# Fitting an antibody to a rhodanese domain

Lysines ask for countercharges, tyrosines offer both a flat ring and a hydroxyl, and exposed backbone needs hydrogen-bond partners. This site on a rhodanese domain-containing protein from Nitrosopumilales presents all three across a helix and several loops.

Target: MKNSDTSFGLNESQLYDLIQHDGNLVICDLRKKEDFAKGHIKKSILVQYTEENLLDIPKLSKVVLISKDEEQSKKMSITLHSHNIDAYYLIGGIKNWSKGLYYTNISYVGTGYL

Starting antibody Fv: VH: QVQLQESGPGLVKPSETLSLTCTVSGFPVTLDDWHWVRQAPGKGLEWLGVIQLQGATNYNTPFTSRLTISVDTSKNQFSLKLSSVTAADTAVYYCAREDRNSNMHWGQGTLVTVSS VL: EIVLTQSPDFQSVTPKEKVTITCRASQSIERDLHWYQQKPDQSPKLLIKHASQSVSGIPSRFSGSGSGTDFTLTINSLEAEDAATYYCQQDFNIPPTFGQGTKLEIK

Structure prediction before any mutation:
Amino acid sequence: MKNSDTSFGLNESQLYDLIQHDGNLVICDLRKKEDFAKGHIKKSILVQYTEENLLDIPKLSKVVLISKDEEQSKKMSITLHSHNIDAYYLIGGIKNWSKGLYYTNISYVGTGYL
Amino acid sequence: QVQLQESGPGLVKPSETLSLTCTVSGFPVTLDDWHWVRQAPGKGLEWLGVIQLQGATNYNTPFTSRLTISVDTSKNQFSLKLSSVTAADTAVYYCAREDRNSNMHWGQGTLVTVSS
Amino acid sequence: EIVLTQSPDFQSVTPKEKVTITCRASQSIERDLHWYQQKPDQSPKLLIKHASQSVSGIPSRFSGSGSGTDFTLTINSLEAEDAATYYCQQDFNIPPTFGQGTKLEIK
Repeated sequence: MKNSDTSFGLNESQLYDLIQHDGNLVICDLRKKEDFAKGHIKKSILVQYTEENLLDIPKLSKVVLISKDEEQSKKMSITLHSHNIDAYYLIGGIKNWSKGLYYTNISYVGTGYL
Repeated sequence: QVQLQESGPGLVKPSETLSLTCTVSGFPVTLDDWHWVRQAPGKGLEWLGVIQLQGATNYNTPFTSRLTISVDTSKNQFSLKLSSVTAADTAVYYCAREDRNSNMHWGQGTLVTVSS
Repeated sequence: EIVLTQSPDFQSVTPKEKVTITCRASQSIERDLHWYQQKPDQSPKLLIKHASQSVSGIPSRFSGSGSGTDFTLTINSLEAEDAATYYCQQDFNIPPTFGQGTKLEIK
């Protein structure tokens, strides 16, 4: 059944297809650093995302929000839409994601820009 | 026109640190994912690691204790440091850009030989 | 880690013929399989991404198919400049891995 919801939800297959076809996609993982390191959707980034600390996103970017289950990300998608950000969430959250995971090590914190 | 160029010493002594820099022209190093891949003479390709958008790194398991990938935004470069090298680390080292559409763009590669 | 096994290791081929190269993954990788061409003393060049998606600047004679564990690269009318080593590569799981390569030579 098509998930044509004004609630901004994507099922697993819809997100997988977006990852492969949409060059303007940004996948924001809202979980703790430890959870992200143990497994995250490839190309996703770890962010602390609040209404006051909105991610600086290039115009026309589509944002997909990831949380353990869908509750946090669904709520945040609604908030971001109120700020005119094209935001979606993964239905069921990452716990039900079966399309492959990336892992990072503790050095995630100790790397980056000089 | 985006260009990638590897640079660094072609000869490194065993037990020392291999250090390479990839200079990026025509695109900000902060905006895509940047990979290091190597190829031993006559052998296949081996992925070493990536530094992602926002600075997160992922390293291939055998290298997690020896490898550091970092970005210098002021010079628009990213780099590789591989410590405690042996002859098994002799290879052509490639830097590569993964753009937002999953296209890969490769540097020309630089041979690094580990020898006394 | 995911092992990619290519077949054949080596193939000597005649121009204008159709060539197929296969890649088998040790577990399902969905469509996260990419094909590269590497000529002697050159860097790899991306030919096909996500199993079957075209790449800008790549001749239309190159195509890819498959999903799950079994993938194929097809060159529909081989040209002399296609003599190279071909690699499949997956990025479904960390670490990304490459197949062992398939060397094509022209008869």

All structures and binding outcomes here are computed, not measured. Binder residues are marked HC (heavy chain) or LC (light chain), and unmarked residues belong to the target. Numbering is sequential along each chain. Every mutant is made from, and compared with, the best design so far, called the reference.

## Around the target's lysines and tyrosines

Q: LC E30 lies against Y16 and forms a salt bridge with K99, while LC I94 rests on Y102 and Y103. Would LC E30Y + LC I94S be a predicted upgrade for binding?

A: No, more of a wash, so the reference stays. LC Y30 keeps both neighbours without the salt bridge, and LC S94 trades Y103 contact for a backbone hydrogen bond with L101. Gains and losses may cancel.

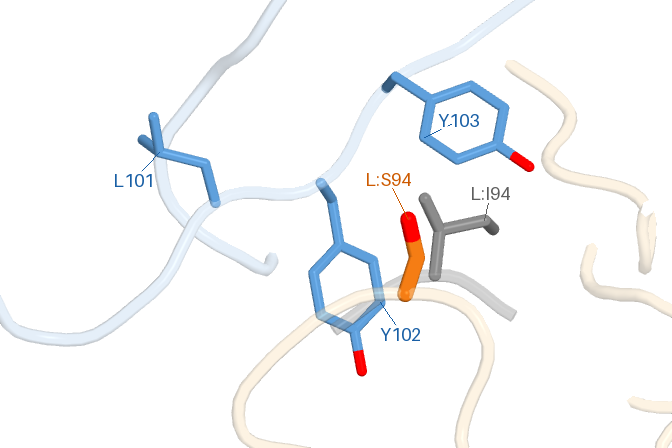
LC I94S beside L101, Y102 and Y103, with the old side chain gray, the new one orange and target residues blue. These views use one predicted model apiece and draw its polar contacts as dashes; some don't hold up in repeat predictions, and the text doesn't count them.

Q: HC Q52 only grazes H40, K43, S44 and Y113. How does HC Q52E alter the modelled interaction?

A: It is essentially unaltered. The glutamate hydrogen-bonds to H40, perhaps just repaying the cost of stripping water from its charge.

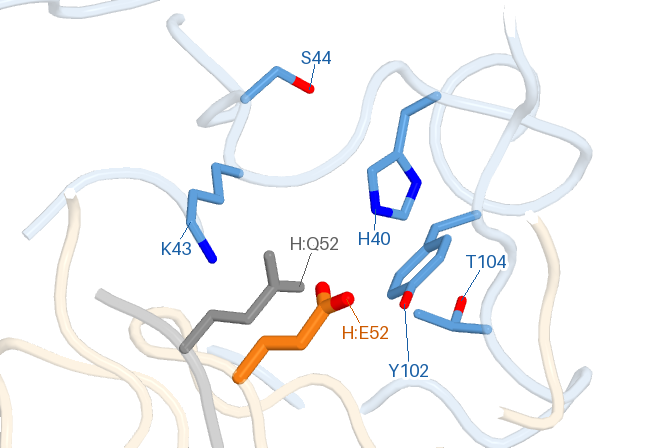
HC Q52E with H40, K43 and S44.

Q: HC E98 pairs with K43, while LC D32 pairs with K42 and hydrogen-bonds to Y16 and Q20. Is predicted binding enhanced by HC E98Y + LC D32Y?

A: No, greatly diminished, and no reliable pose emerges. Depriving the lysines of their acidic partners is a plausible cause, though neither replacement is tested alone.

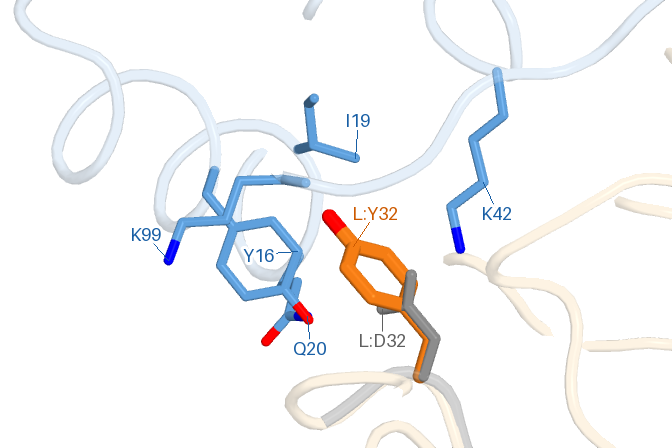
LC D32Y laid onto the reference pose, near Y16, Q20 and K42.

Q: LC E30 sits against Y16 and K99. Does LC E30G weaken or strengthen computed binding?

A: It weakens it. Glycine leaves only a faint touch on Y16. Since tyrosine is tolerated here alongside LC I94S, side-chain packing may matter more than charge.

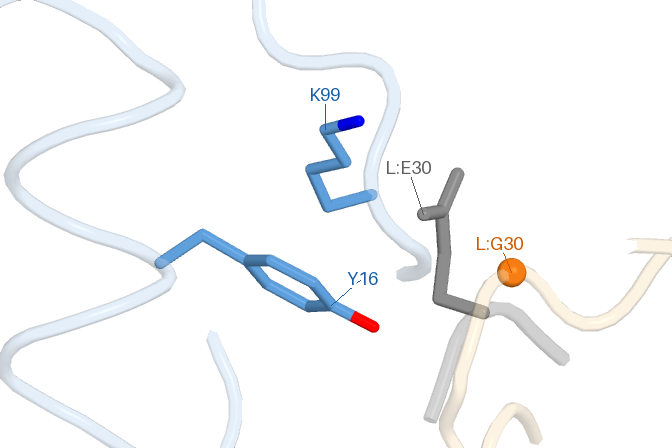
LC E30G with Y16 and K99.

Q: HC S102 hydrogen-bonds to K43, and LC F92 covers K99 and G100. Would HC S102D + LC F92Y hurt the binder's predicted grip?

A: Yes, severely. The binder cannot be placed with confidence, so contacts cannot show whether the new charge, the new hydroxyl or both are responsible.

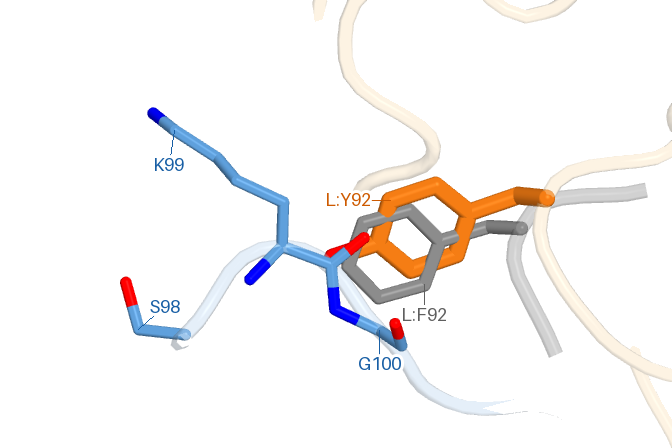
LC F92Y with S98, K99 and G100.

Q: LC N93 hydrogen-bonds to the backbone of L101. Is LC N93I expected to make the binder stick better?

A: No, predicted binding stays roughly where it was. Isoleucine loses the bond and merely brushes G100, L101 and Y102, suggesting that the bond contributes little.

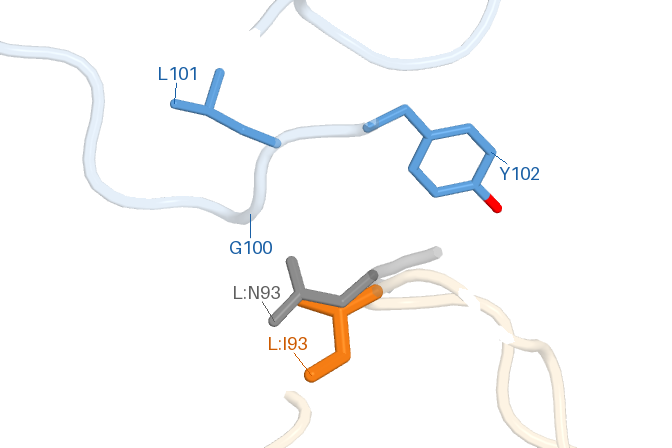
LC N93I with G100, L101 and Y102.

Q: LC R31 engages Y16 and Q20 and forms a salt bridge with D17, while LC F92 lies over K99 and G100. Suppose someone swaps in LC R31K + LC F92N. Is that a predicted upgrade?

A: No, a large downgrade, with no dependable pose. Lysine keeps the charge but lacks arginine's broad hydrogen-bonding head, and asparagine lacks a ring. Either loss could matter.

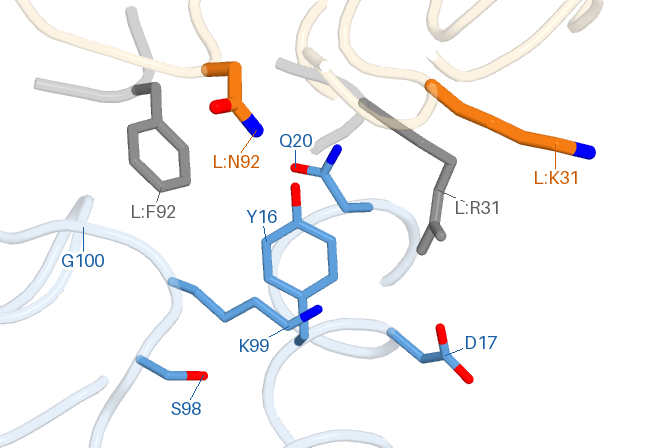
LC R31K + LC F92N with Y16, D17, Q20, K99 and G100.

## The heavy-chain loops and their light-chain neighbours

Q: HC A56 contacts Y108, and HC R100 contacts G23. How does HC A56G + HC R100K alter the modelled interaction?

A: It is enhanced, and this mutant becomes the reference. Both new residues touch the target only lightly, but HC Q54 gains packing against L46, and HC T57 and HC N58 bond to the backbones of N105 and Y103, respectively. Some contacts with G112 and L114 disappear. The CDR-H2 loop may settle better, though neither replacement can take sole credit.

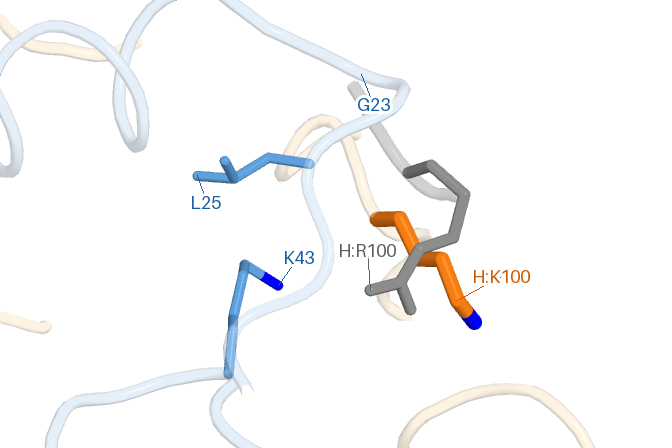
HC R100K with G23, L25 and K43.

Q: HC Q54 nestles against I45, L46 and Y113 and hydrogen-bonds to the L46 backbone. Is predicted binding enhanced by HC Q54L?

A: No, sharply diminished. Leucine retains only I45, the pose shifts, and the bonds to the N105 and Y103 backbones vanish. Glutamine's amide probably anchors the loop in a way that a hydrocarbon cannot.

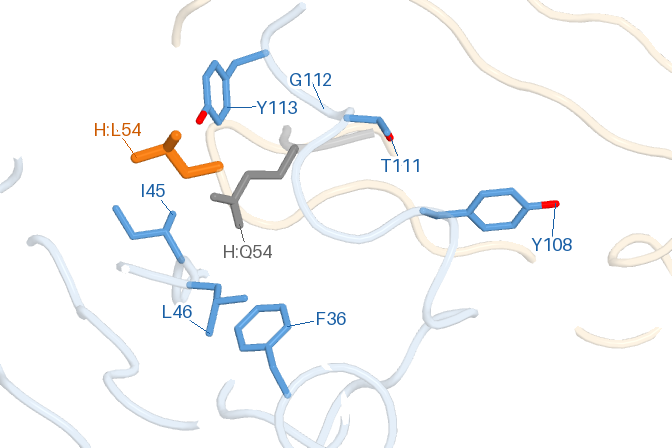
HC Q54L with F36, I45, L46 and Y113.

Q: HC N58 rests on Y103 and bonds to its backbone. LC D91 forms a salt bridge with K42, and its backbone bonds to K42 and Y102. Does HC N58M + LC D91W weaken or strengthen computed binding?

A: It weakens it greatly, leaving the pose uncertain. Lost polar partners or crowding by tryptophan could be responsible.

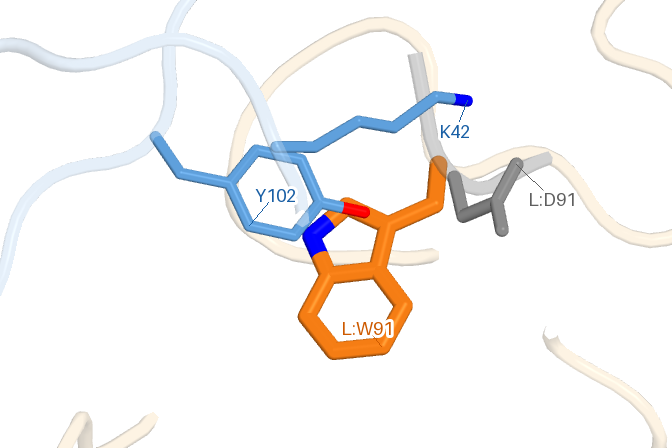
LC D91W laid onto the reference pose, near K42 and Y102.

Q: HC K100 skims G23 and K43, while LC D32 ties together Y16, Q20 and K42. Would HC K100W + LC D32I hurt the predicted grip?

A: Yes, badly, and no trustworthy pose results. Both mutants lacking LC D32 fare poorly, which suggests that its polar network matters, although each carries another replacement.

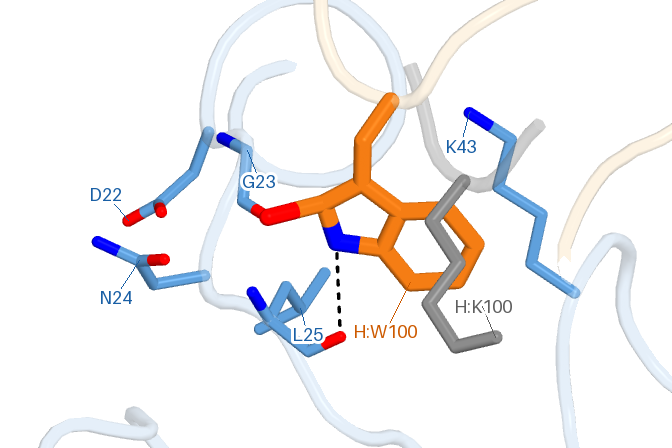
HC K100W with D22, G23, L25 and K43.

Q: HC K100 lies loosely near G23 and K43, and LC I94 leans on Y102 and Y103. Is HC K100R + LC I94V expected to make the binder stick better?

A: Yes, predicted binding improves, making this the reference. Valine keeps both tyrosine contacts, and the restored arginine only grazes K43. HC Q52 now meets T104, HC T57 trades a bond to T104 for another to N105, and HC N58 loses its packing against Y103. These mixed changes do not clearly explain the gain.

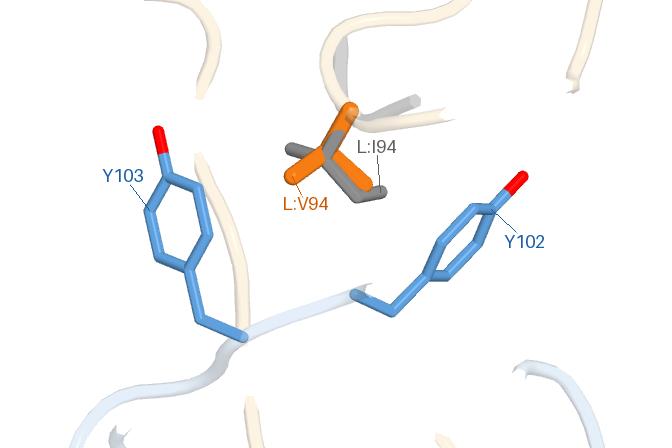
LC I94V with Y102 and Y103.

Q: HC Q52 rests against T104, and HC R100 hardly reaches K43. Would swapping in HC Q52F + HC R100D be a predicted upgrade?

A: No, a steep downgrade, without a credible pose. The ring may fit poorly in polar surroundings, or the charge reversal may disturb CDR-H3.

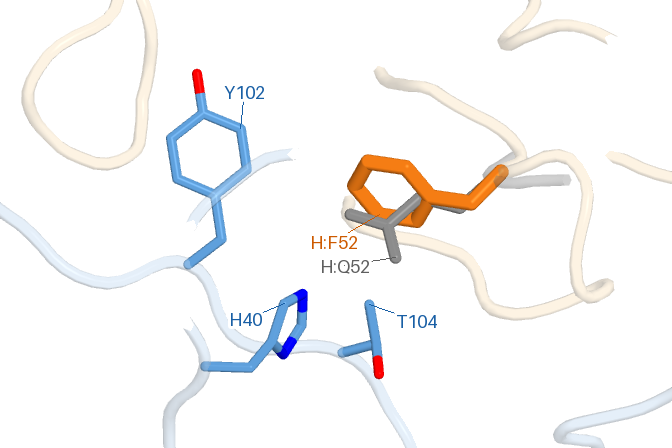
HC Q52F laid onto the reference pose, near H40, Y102 and T104.

## The target's helix and surrounding loops

Q: HC L53 brushes I45, while LC Q53 hydrogen-bonds to H21 and the Q20 backbone. How does HC L53F + LC Q53Y alter the modelled interaction?

A: It is greatly diminished. HC F53 reaches L114, and LC Y53 holds H21 but loses the Q20 bond. HC Q54 also lets go of L46. New ring contacts apparently fail to compensate for lost bonds to the target's backbone.

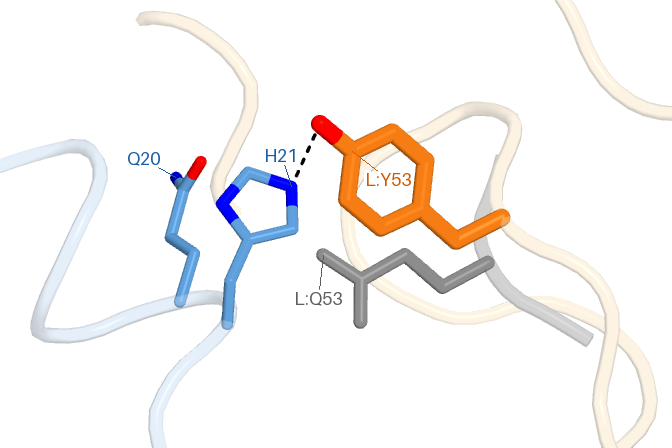
LC Q53Y with Q20 and H21.

Q: HC S102 now only grazes K43, and LC F92 still covers K99 and G100. Is predicted binding enhanced by HC S102Q + LC F92V?

A: No, much diminished. HC Q102 bonds to the I19 backbone, but LC V92 scarcely reaches the target. Every mutant replacing LC F92 fares poorly, so phenylalanine may fit particularly well, though it is never changed alone.

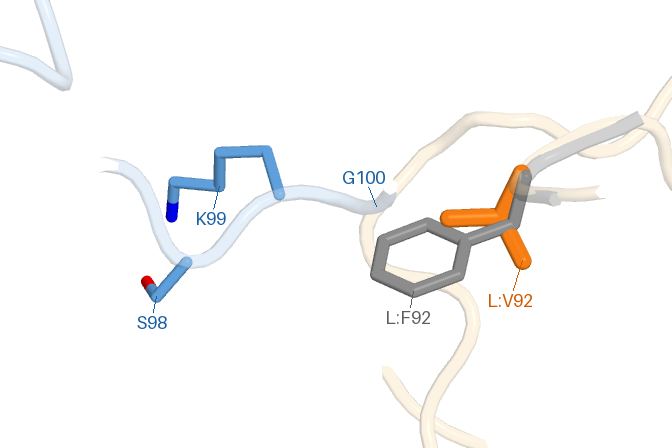
LC F92V with S98, K99 and G100.

Q: HC T57 bonds to N105 through both backbone and side chain, while LC R31 engages Y16, D17 and Q20. Does HC T57V + LC R31S weaken or strengthen computed binding?

A: It weakens it considerably. HC V57 meets T104 and Y108 instead, and LC S31 keeps only its backbone bond to Y16. Losing the N105 bonds, the D17 salt bridge or both is the likely cost.

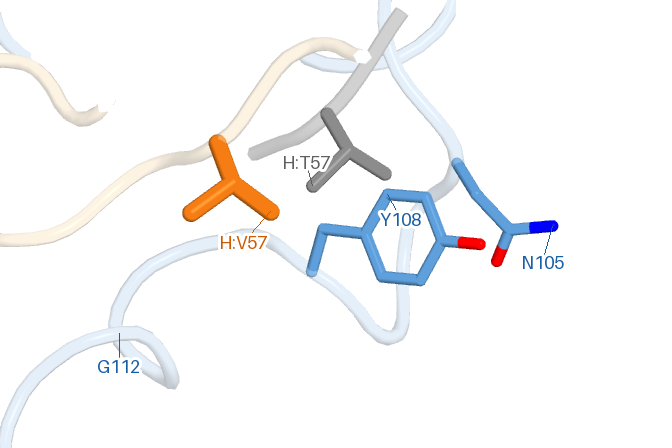
HC T57V with N105, Y108 and G112.

Q: HC N101 makes glancing contact with D22 and G23. Would HC N101K hurt the predicted grip?

A: No, binding is expected to hold steady, and the reference stays. Lysine settles against G23, a contact that seems to add little.

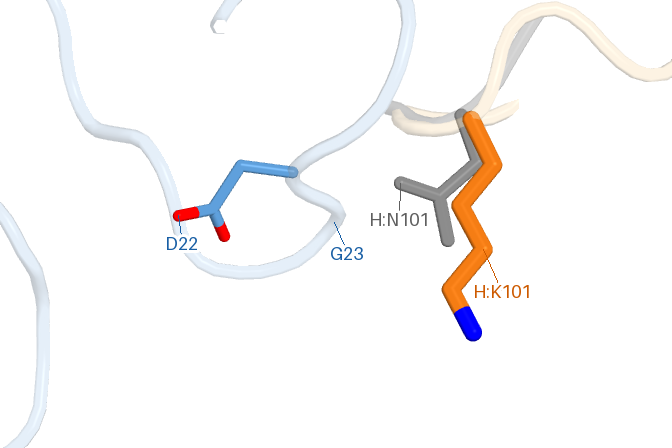
HC N101K with D22 and G23.

Q: LC P96 has no consistent contact with the target. Is LC P96W expected to make the binder stick better?

A: Yes, predicted binding improves, and this mutant becomes the reference. Tryptophan hydrogen-bonds to Y102, probably because its large indole spans a gap that proline cannot.

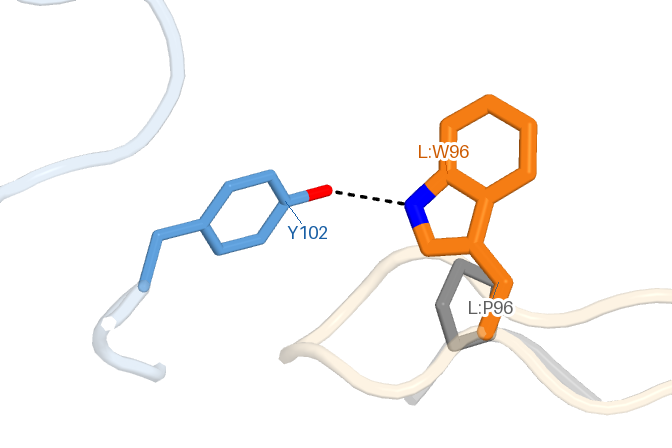
LC P96W with Y102.

## The whole interface

The best design carries HC A56G + LC I94V + LC P96W, with HC R100 restored. Its interface is confidently modelled, and its predicted binding is far better than that of the start.

Final design: VH: QVQLQESGPGLVKPSETLSLTCTVSGFPVTLDDWHWVRQAPGKGLEWLGVIQLQGGTNYNTPFTSRLTISVDTSKNQFSLKLSSVTAADTAVYYCAREDRNSNMHWGQGTLVTVSS VL: EIVLTQSPDFQSVTPKEKVTITCRASQSIERDLHWYQQKPDQSPKLLIKHASQSVSGIPSRFSGSGSGTDFTLTINSLEAEDAATYYCQQDFNVPWTFGQGTKLEIK

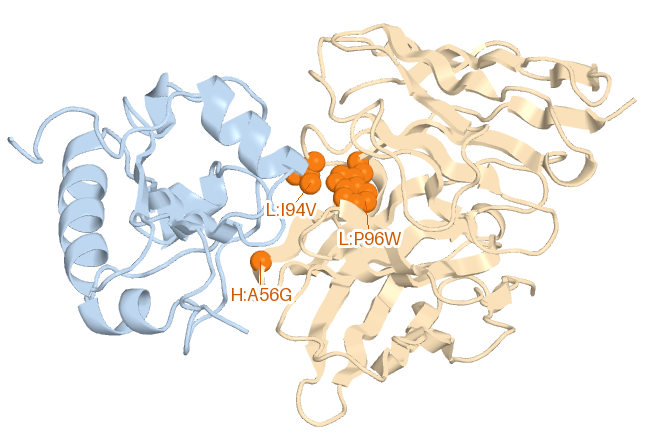
The final complex, with the target pale blue, the binder pale orange and side chains that differ from the start as orange spheres.

The predictions favor complementary charges: acidic LC D32 and LC D91 at K42, HC E98 at K43, and basic LC R31 at D17. They also favor polar side chains that reach the target's backbone, most clearly HC Q54 at L46, along with HC N58 at Y103 and LC Q53 at Q20, while HC T57 holds N105. The stretch from K99 to Y103 appears to suit phenylalanine at LC 92, compact valine at LC 94 and a hydrogen-bonding tryptophan at LC 96. LC 30 seems to need enough side chain to cover Y16 and K99.

HC 101 and LC 93 tolerate the replacements tried. The predictions argue against glycine at LC 30, leucine at HC 54, and exchanging the acids facing K42 and K43 for bulky, uncharged residues, though that last lesson, like many here, rests on paired replacements.